# A minibinder against a bacterial HD domain protein

A methionine lay at the centre of the site, its flexible, nonpolar side chain projecting from a helix of the target, a bacterial HD domain-containing protein. Across it lay a 63-residue minibinder with two helices and an N-terminal loop.

The target: MKQNKPTEQIEQGLIGLTRIKDQELKNDIIACWQRCWNESAWENLKDCPFNPHLSDVSLVEHVNCLTDLVLGAADSLEKHNPELKLDRQYLITGVLLHDVSKLVEIEPSDEGPIFSALNRQMPHATYGAMVAMAQGLSPKIANIILAHTKLTGATPDSPEAVLLHYLDYGMADVLRASRKLPLIMVGGSKFGK

The starting design: RRRRRFSASSYSEEEKDRVFLIFLRSFFEFARKDPKSNDPSTLVALIRFYDLLYEVFLKLFVS

Backbone model:
């Protein structure tokens, strides 16, 4: 028997949810997180790390930081490129969902967080894109999730998907550089890890 | 913003097919890898993948 883990940890943890205007979309985003979390071994949402090799950065903290990064970058890009229009609702939705499958791709162990069997068997993000589509979300939502990594075979089909990809990798590599870890940009892949 | 942009029901069969084919390719690659004998976590992962793939199929093409 499945039991829902307390939804308020999702609602209170993900700052970007307050920026989603359409209530049905917000509910769908929450449902994707709820599903992956219920399926996961994580008792508390904030305990899931962004990456086992960056285990002091939680998944939720990564998503919140990336939300701020993409909005700031979108503001700067539009300021200096007046013809460019970046859909903030689509972009924030992408940020909120791009890593949701990490909840089932990373699991706790006696020696700290490790990658799960699911992570070994399919490219990162594929499971999360499938969860989004099972929830009834669009192919455009699936694209920004799938295309944020090169492992899925999806080409980003929007400037928002391109922006998310580069800022996600940039944030990861800033943290890796600060900790003297191998960089994604020079052959280290967070998915091949 | 526009509900049609974020709901699968607003999209053509071709757009839904394209995304579903990516999922099928991932399943085919998963199925081509031999899971280790006696590794129940790999079996659980396979079952999750199959169940979710079937659910997506029903959502996109039956509902």

All structures and binding effects here were computed, and however reasonable they look, none was measured. Each mutant was compared with the working design, the best one so far. Edited residues always belong to the binder, and the residues they touch belong to the target.

## 1. Tyr11 to Gly, Phe23 to His

Tyr11, in the loop, rested on target Ser138, Pro139 and Lys140. Phe23, in the first helix, covered Ala129, Met133, Leu146 and that central methionine, Met130. The mutant was far less likely to bind, by the model, and had no reliable pose. Losing one ring and making another polar probably stripped away hydrophobic contact.

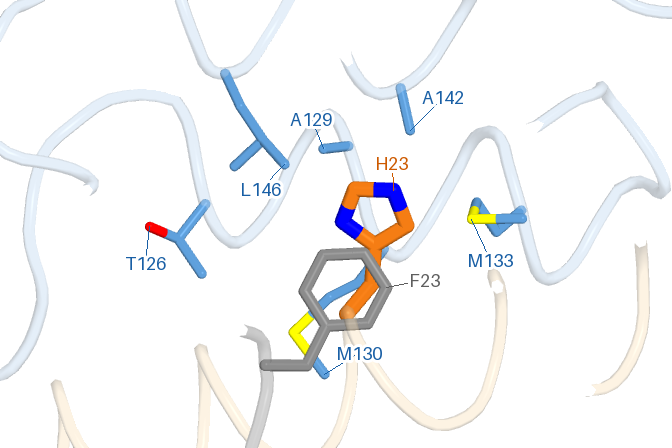
Phe23 to His, overlaid on the earlier pose near Met130, Met133 and Leu146, with the old side chain gray, the new one orange and target residues blue. Only one of the repeated predictions is pictured each time, with dashes for its possible hydrogen bonds; the text counts only contacts that most of the models share.

## 2. Arg25 to Met, Leu52 to Gln

Arg25 only grazed target Thr152, while Leu52, in the second helix, lay against Tyr127, Met130 and Val131. The pair was predicted to be strongly deleterious. No dependable pose emerged, perhaps because glutamine brought an amide onto a largely nonpolar surface, though losing Arg25 may also have mattered.

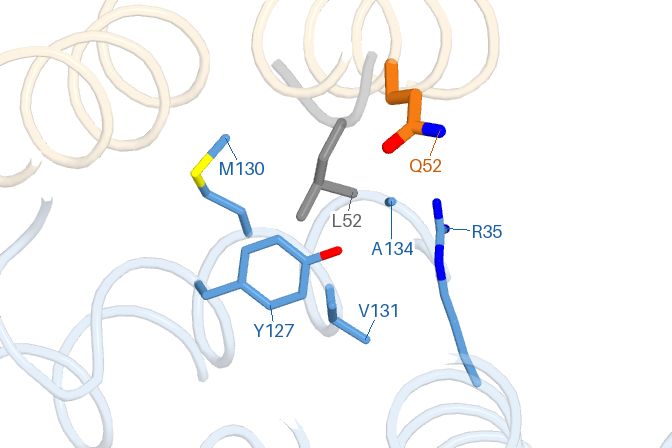
Leu52 to Gln, overlaid on the earlier pose beside Tyr127, Met130 and Val131.

## 3. Arg1 to Lys, Lys59 to Ile

Arg1 had no lasting partner, and Lys59 leaned on target Ala134 and Gly136. In silico, the mutant performed about as well as the working design and was not kept. Lys1 stayed free and Ile59 touched only Ala134, suggesting that this edge position did not need its charge.

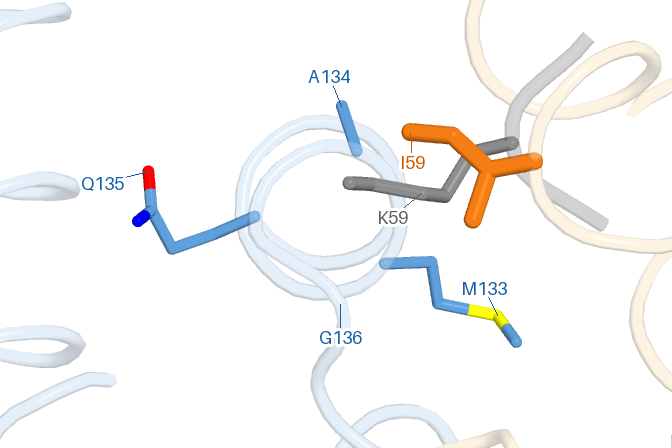
Lys59 to Ile near Ala134 and Gly136.

## 4. Arg3 to Ile, Ala8 to Met

In the loop, Arg3 brushed target Asp22, and Ala8 made a backbone hydrogen bond with Gly136. These edits were predicted to be neutral and were left behind. Ile3 found no partner. Met8 kept the hydrogen bond and added packing against Met133 and Gly136, to no evident benefit.

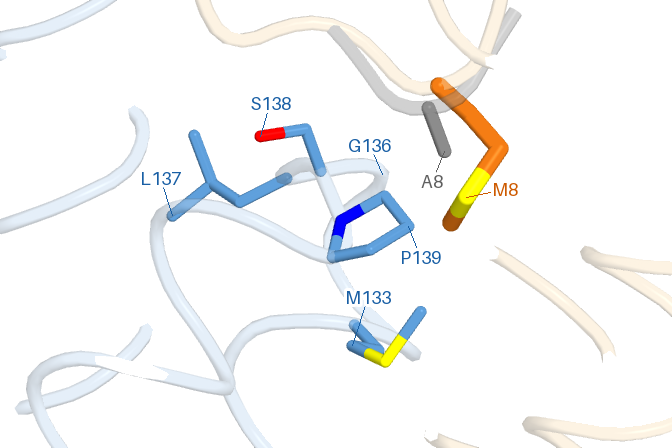
Ala8 to Met beside Met133 and Gly136.

## 5. Arg25 to Phe, Arg48 to Gln

Arg25 skimmed target Thr152, and Arg48, in the second helix, lay against Tyr127. This mutant underperformed in silico. Phe25 made no stable contact, while Gln48 kept the packing and gained a hydrogen bond to Tyr127. The contacts did not explain the decline, although losing positive charge near target Glu39 was one possibility.

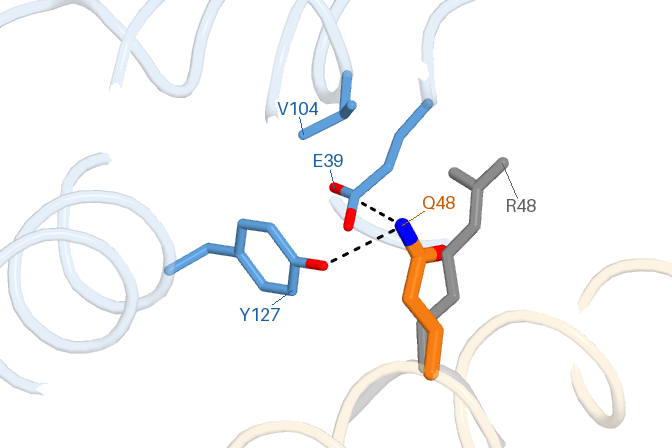
Arg48 to Gln near Glu39 and Tyr127.

## 6. Arg4 to Leu, Lys16 to Arg

Arg4 had no regular partner, and Lys16, in the first helix, just reached target Pro139. By the model, the mutant was more likely to bind, and it became the working design.

Leu4 settled against Leu25 and Ile141, while Arg16 remained marginal. The loop shifted, giving up binder Arg5's salt bridge to target Asp87 and its earlier backbone hydrogen bonds. The new hydrophobic contact may have outweighed those losses, but the edits were never separated.

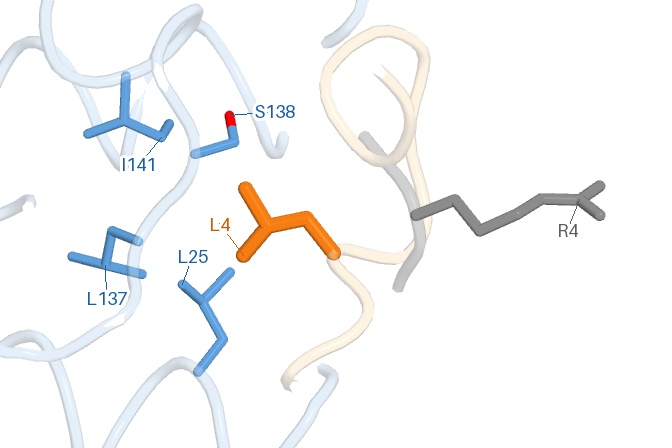
Arg4 to Leu near Leu25 and Ile141, with the old binder overlaid on the new pose.

## 7. Arg2 to Lys, Glu55 to Pro

Arg2 lightly touched target Glu24. Glu55, in the second helix, formed a salt bridge with Arg35 and rested on Ala134. The mutant underperformed badly in silico, with no trustworthy pose. Proline was the likelier cause, since it cannot form that bridge and disrupts a helix's backbone hydrogen bonding.

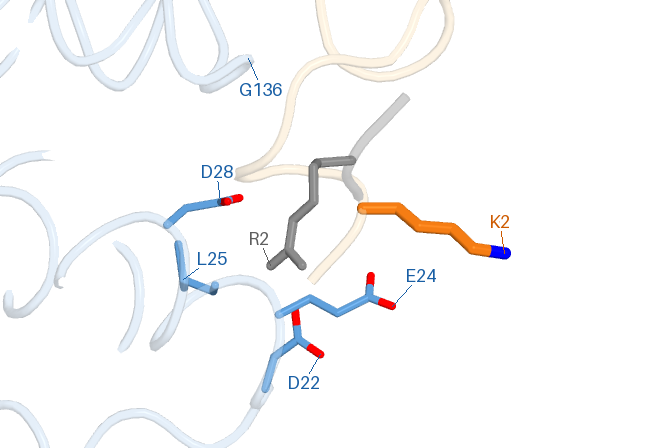
Arg2 to Lys, overlaid on the earlier pose near Asp22, Glu24 and Asp28.

## 8. Phe49 to Ala, Leu52 to Ala

Both residues faced the target from the second helix, Phe49 against Met122 and Met130, and Leu52 against Tyr127, Met130 and Val131. The change was predicted to be beneficial, and both alanines entered the working design.

Ala49 barely reached the surface, while Ala52 still met Tyr127 and Met130. Binder Val19 gained target Leu146 but left Met133 and Pro139, and binder Arg48 reached target Glu39. Smaller side chains may have let the helices seat better. Unlike the earlier glutamine, alanine also kept position 52 nonpolar.

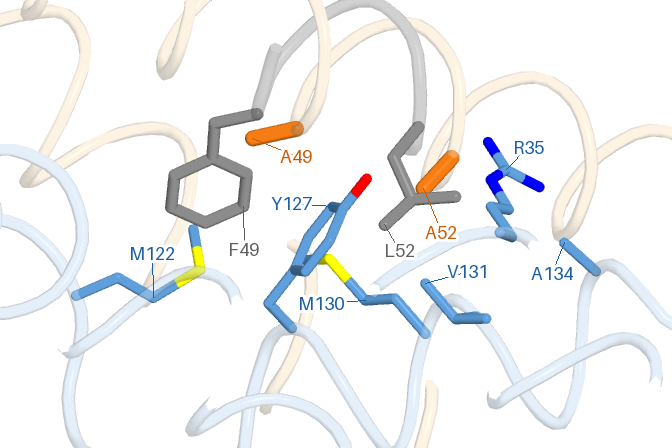
Phe49 to Ala and Leu52 to Ala around Met122, Tyr127 and Met130.

## 9. Arg25 to Met, Leu53 to Val

Arg25 by now had no steady partner, and Leu53 pressed on target Met130. The model rated this mutant less likely to bind. Met25 stayed free and Val53 still touched Met130, but binder Glu15 lost its salt bridge to target Lys140. Valine, shorter and less suited to helices, may have altered the fit. However, every mutant that replaced Arg25 had fared poorly, so blame remained uncertain.

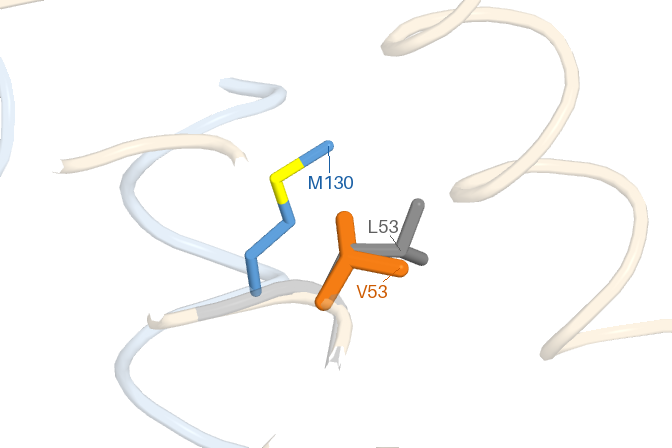
Leu53 to Val beside Met130.

## 10. Phe30 to His, Leu60 to Lys

Phe30, in the first helix, covered target Gln121 and Met122, and Leu60, in the second, touched Met133. The predicted effect was severely deleterious, and the binder could not be placed with confidence. Both edits put polar groups against methionines, which probably weakened the packing.

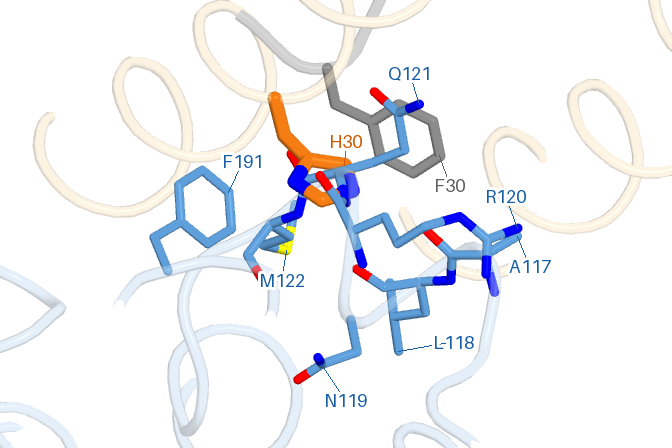
Phe30 to His, overlaid on the earlier pose near Gln121 and Met122.

## 11. Phe6 to Met, Phe23 to Ala

Phe6, in the loop, lay on target Gly136 and Ser138, with a backbone hydrogen bond to Gly136. Phe23 spanned Ala129, Met130, Met133 and Leu146. The working design outperformed this mutant in silico. Met6 kept the hydrogen bond and packed against Met133, Gly136 and Leu137, but Ala23 reached only Met130. Alanine was probably too small for that patch.

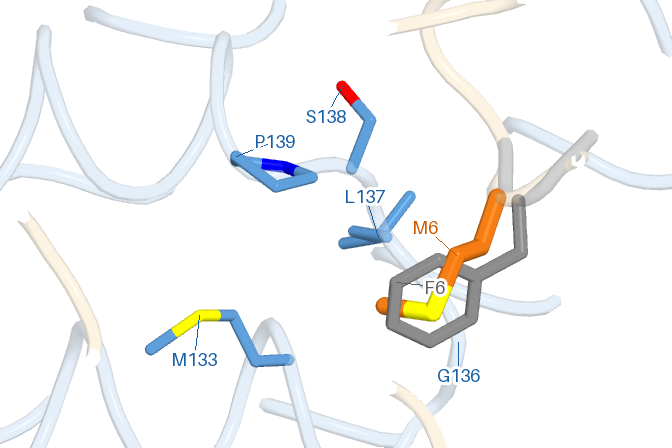
Phe6 to Met near Met133, Gly136 and Leu137.

## 12. Glu15 to His, Arg48 to Tyr

Glu15, in the first helix, paired with target Lys140 but sat near the like-charged Asp157. Arg48 lay against Glu39 and Tyr127 and hydrogen-bonded to the Glu39 backbone, close to the target's positive Lys2. Together the edits were predicted to be deleterious. His15 only brushed Asp157, and Tyr48 kept the packing without the hydrogen bond. The lost polar pairings apparently mattered more than the relieved repulsions.

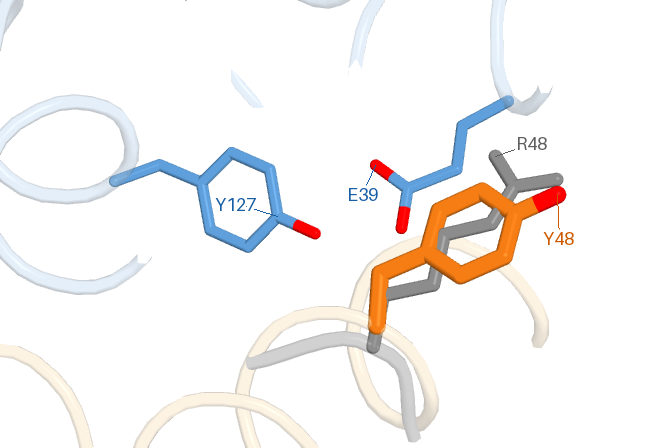
Arg48 to Tyr beside Glu39 and Tyr127.

## 13. Phe6 to Lys, Phe23 to Thr

Phe6 rested on target Gly136 and Ser138, and Phe23 on Ala129, Met130, Met133 and Leu146. Binding became much less likely, by the model. Lys6 retained only the backbone hydrogen bond, and Thr23 touched only Met130. Polar side chains seemed to suit these spots poorly, though their separate costs were unknown.

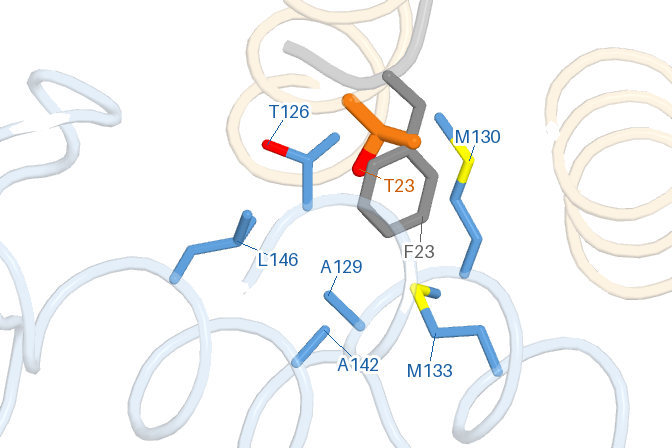
Phe23 to Thr near Met130, Met133 and Leu146.

## 14. Phe23 to Val, Asp34 to Asn

Phe23 still occupied the patch around target Met130, and Asp34, in the loop between the helices, had no consistent partner. This mutant outperformed the working design in silico and replaced it.

Val23 met Thr126, Met130, Met133 and Leu146, and Asn34 hydrogen-bonded to Gln121. Binder Val19 regained target Met133 and Pro139 and added Asn143. Valine resembles threonine in shape, with a methyl in place of the hydroxyl, so the patch may have favored a compact, nonpolar group larger than alanine. Asn34 could equally have supplied part of the gain.

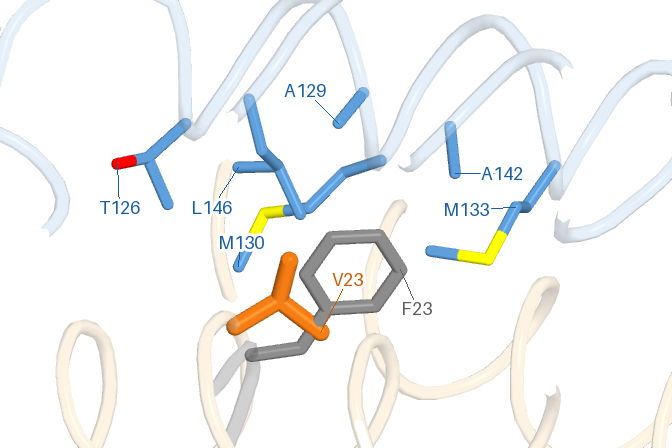
Phe23 to Val among Thr126, Met130, Met133 and Leu146.

## 15. Ser26 to Asn, Val56 to Ala

Ser26, in the first helix, grazed target Met122, Pro123 and Thr126. Val56, in the second, sat on Met130, Met133 and Ala134. The prediction was neutral, so the working design stood. Asn26 packed against Pro123 and Thr126 and hydrogen-bonded to the latter, while Ala56 kept only Met133. A gain and a loss may have cancelled.

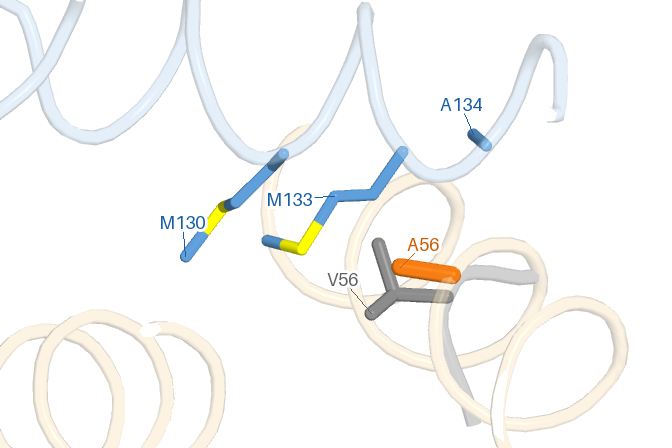
Val56 to Ala near Met130, Met133 and Ala134.

## 16. Asp51 to Asn, Tyr54 to Asn

On the second helix, Asp51 hardly reached target Arg35, and Tyr54 had no stable contact. By the model, the mutant was about as likely to bind as before, and it was not adopted. Neither asparagine engaged the target, consistent with positions outside the main interface.

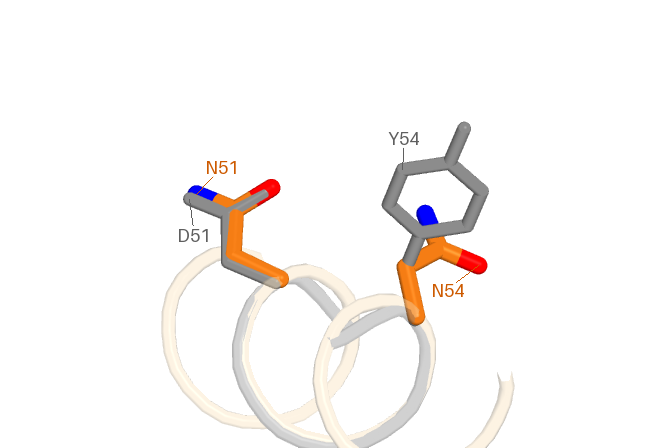
Asp51 to Asn and Tyr54 to Asn, with no target residue close enough to draw.

## 17. Phe27 to Tyr, Leu53 to Ala

Phe27, in the first helix, made glancing contact with target Met122, and Leu53 lay on Met130. The mutant fell far short of the working design in silico and yielded no convincing pose. As with valine, shortening Leu53 may have loosened the fit over Met130. The new hydroxyl at position 27 might also have disturbed the binder's own packing.

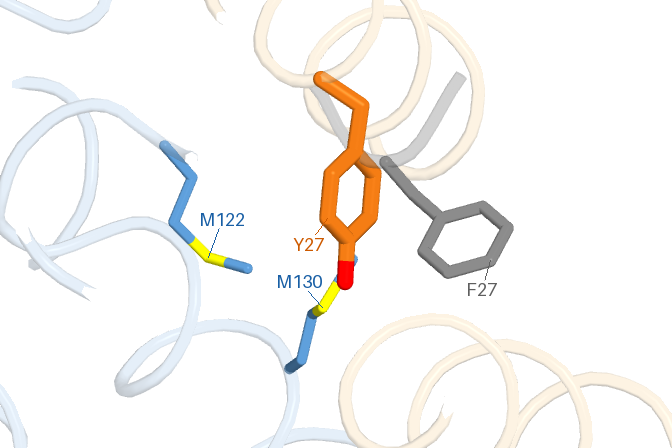
Phe27 to Tyr, overlaid on the earlier pose near Met122 and Met130.

## 18. Phe30 to Ile, Glu55 to Asp

Phe30 covered target Gln121 and Met122, while Glu55 paired with Arg35 and touched Ala134. Though chemically conservative, the edits were predicted to be highly deleterious, leaving no reliable pose. Isoleucine lacks phenylalanine's broad face, and aspartate is shorter than glutamate and less comfortable in a helix. Either difference could have been responsible.

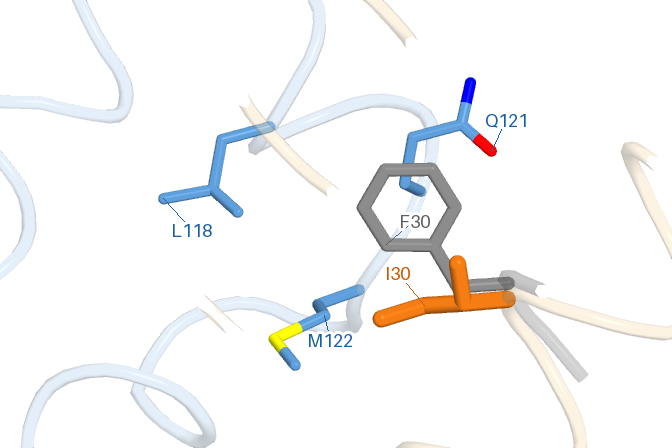
Phe30 to Ile, overlaid on the earlier pose near Leu118, Gln121 and Met122.

## The final design and what the target wants

Mutant 14 was the best overall. It carried Arg4 to Leu, Lys16 to Arg, Phe23 to Val, Asp34 to Asn, Phe49 to Ala and Leu52 to Ala. By the model, it was far more likely to bind than the starting design, and its interface was predicted with confidence.

The final design: RRRLRFSASSYSEEERDRVFLIVLRSFFEFARKNPKSNDPSTLVALIRAYDALYEVFLKLFVS

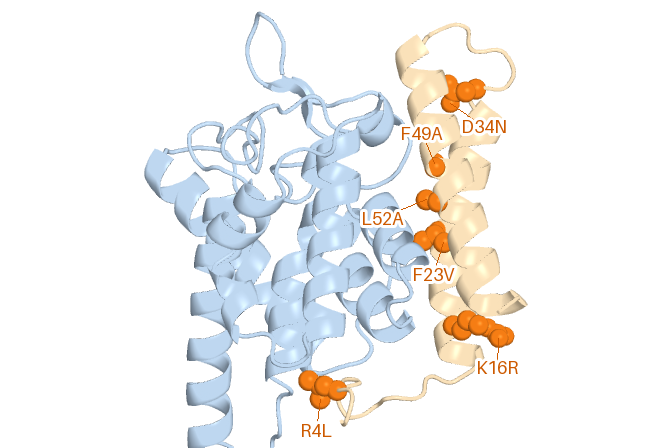
The final complex, with the target pale blue, the binder pale orange and side chains that differ from the start as orange spheres.

The predictions favored a closely fitted, nonpolar face over target Met130, Met133 and Leu146, supplied by binder Val19, Ile22, Val23, Leu53 and Val56. Bigger was not always better: the best design had valine at binder position 23 and alanines at 49 and 52, yet kept leucine at 53. Binder Phe30 covered target Gln121 and Met122, while binder Leu4 and Phe6 ended up against target Gln89, with Phe6 also meeting Leu25, Tyr90 and Ile141.

Polar partners were favored around the rim, where binder Glu55 met target Arg35, Glu15 met Lys140, Arg48 met the Glu39 backbone and Asn34 met Gln121.

Because edits came in pairs, individual preferences remained inferences. The predictions argued against polar side chains on the hydrophobic face, alanine at binder position 23, shortening Leu53, and replacing Phe30, Arg48 or Glu55, particularly with a helix-breaking proline. They also suggested caution with Arg25, despite its scant contact with the target.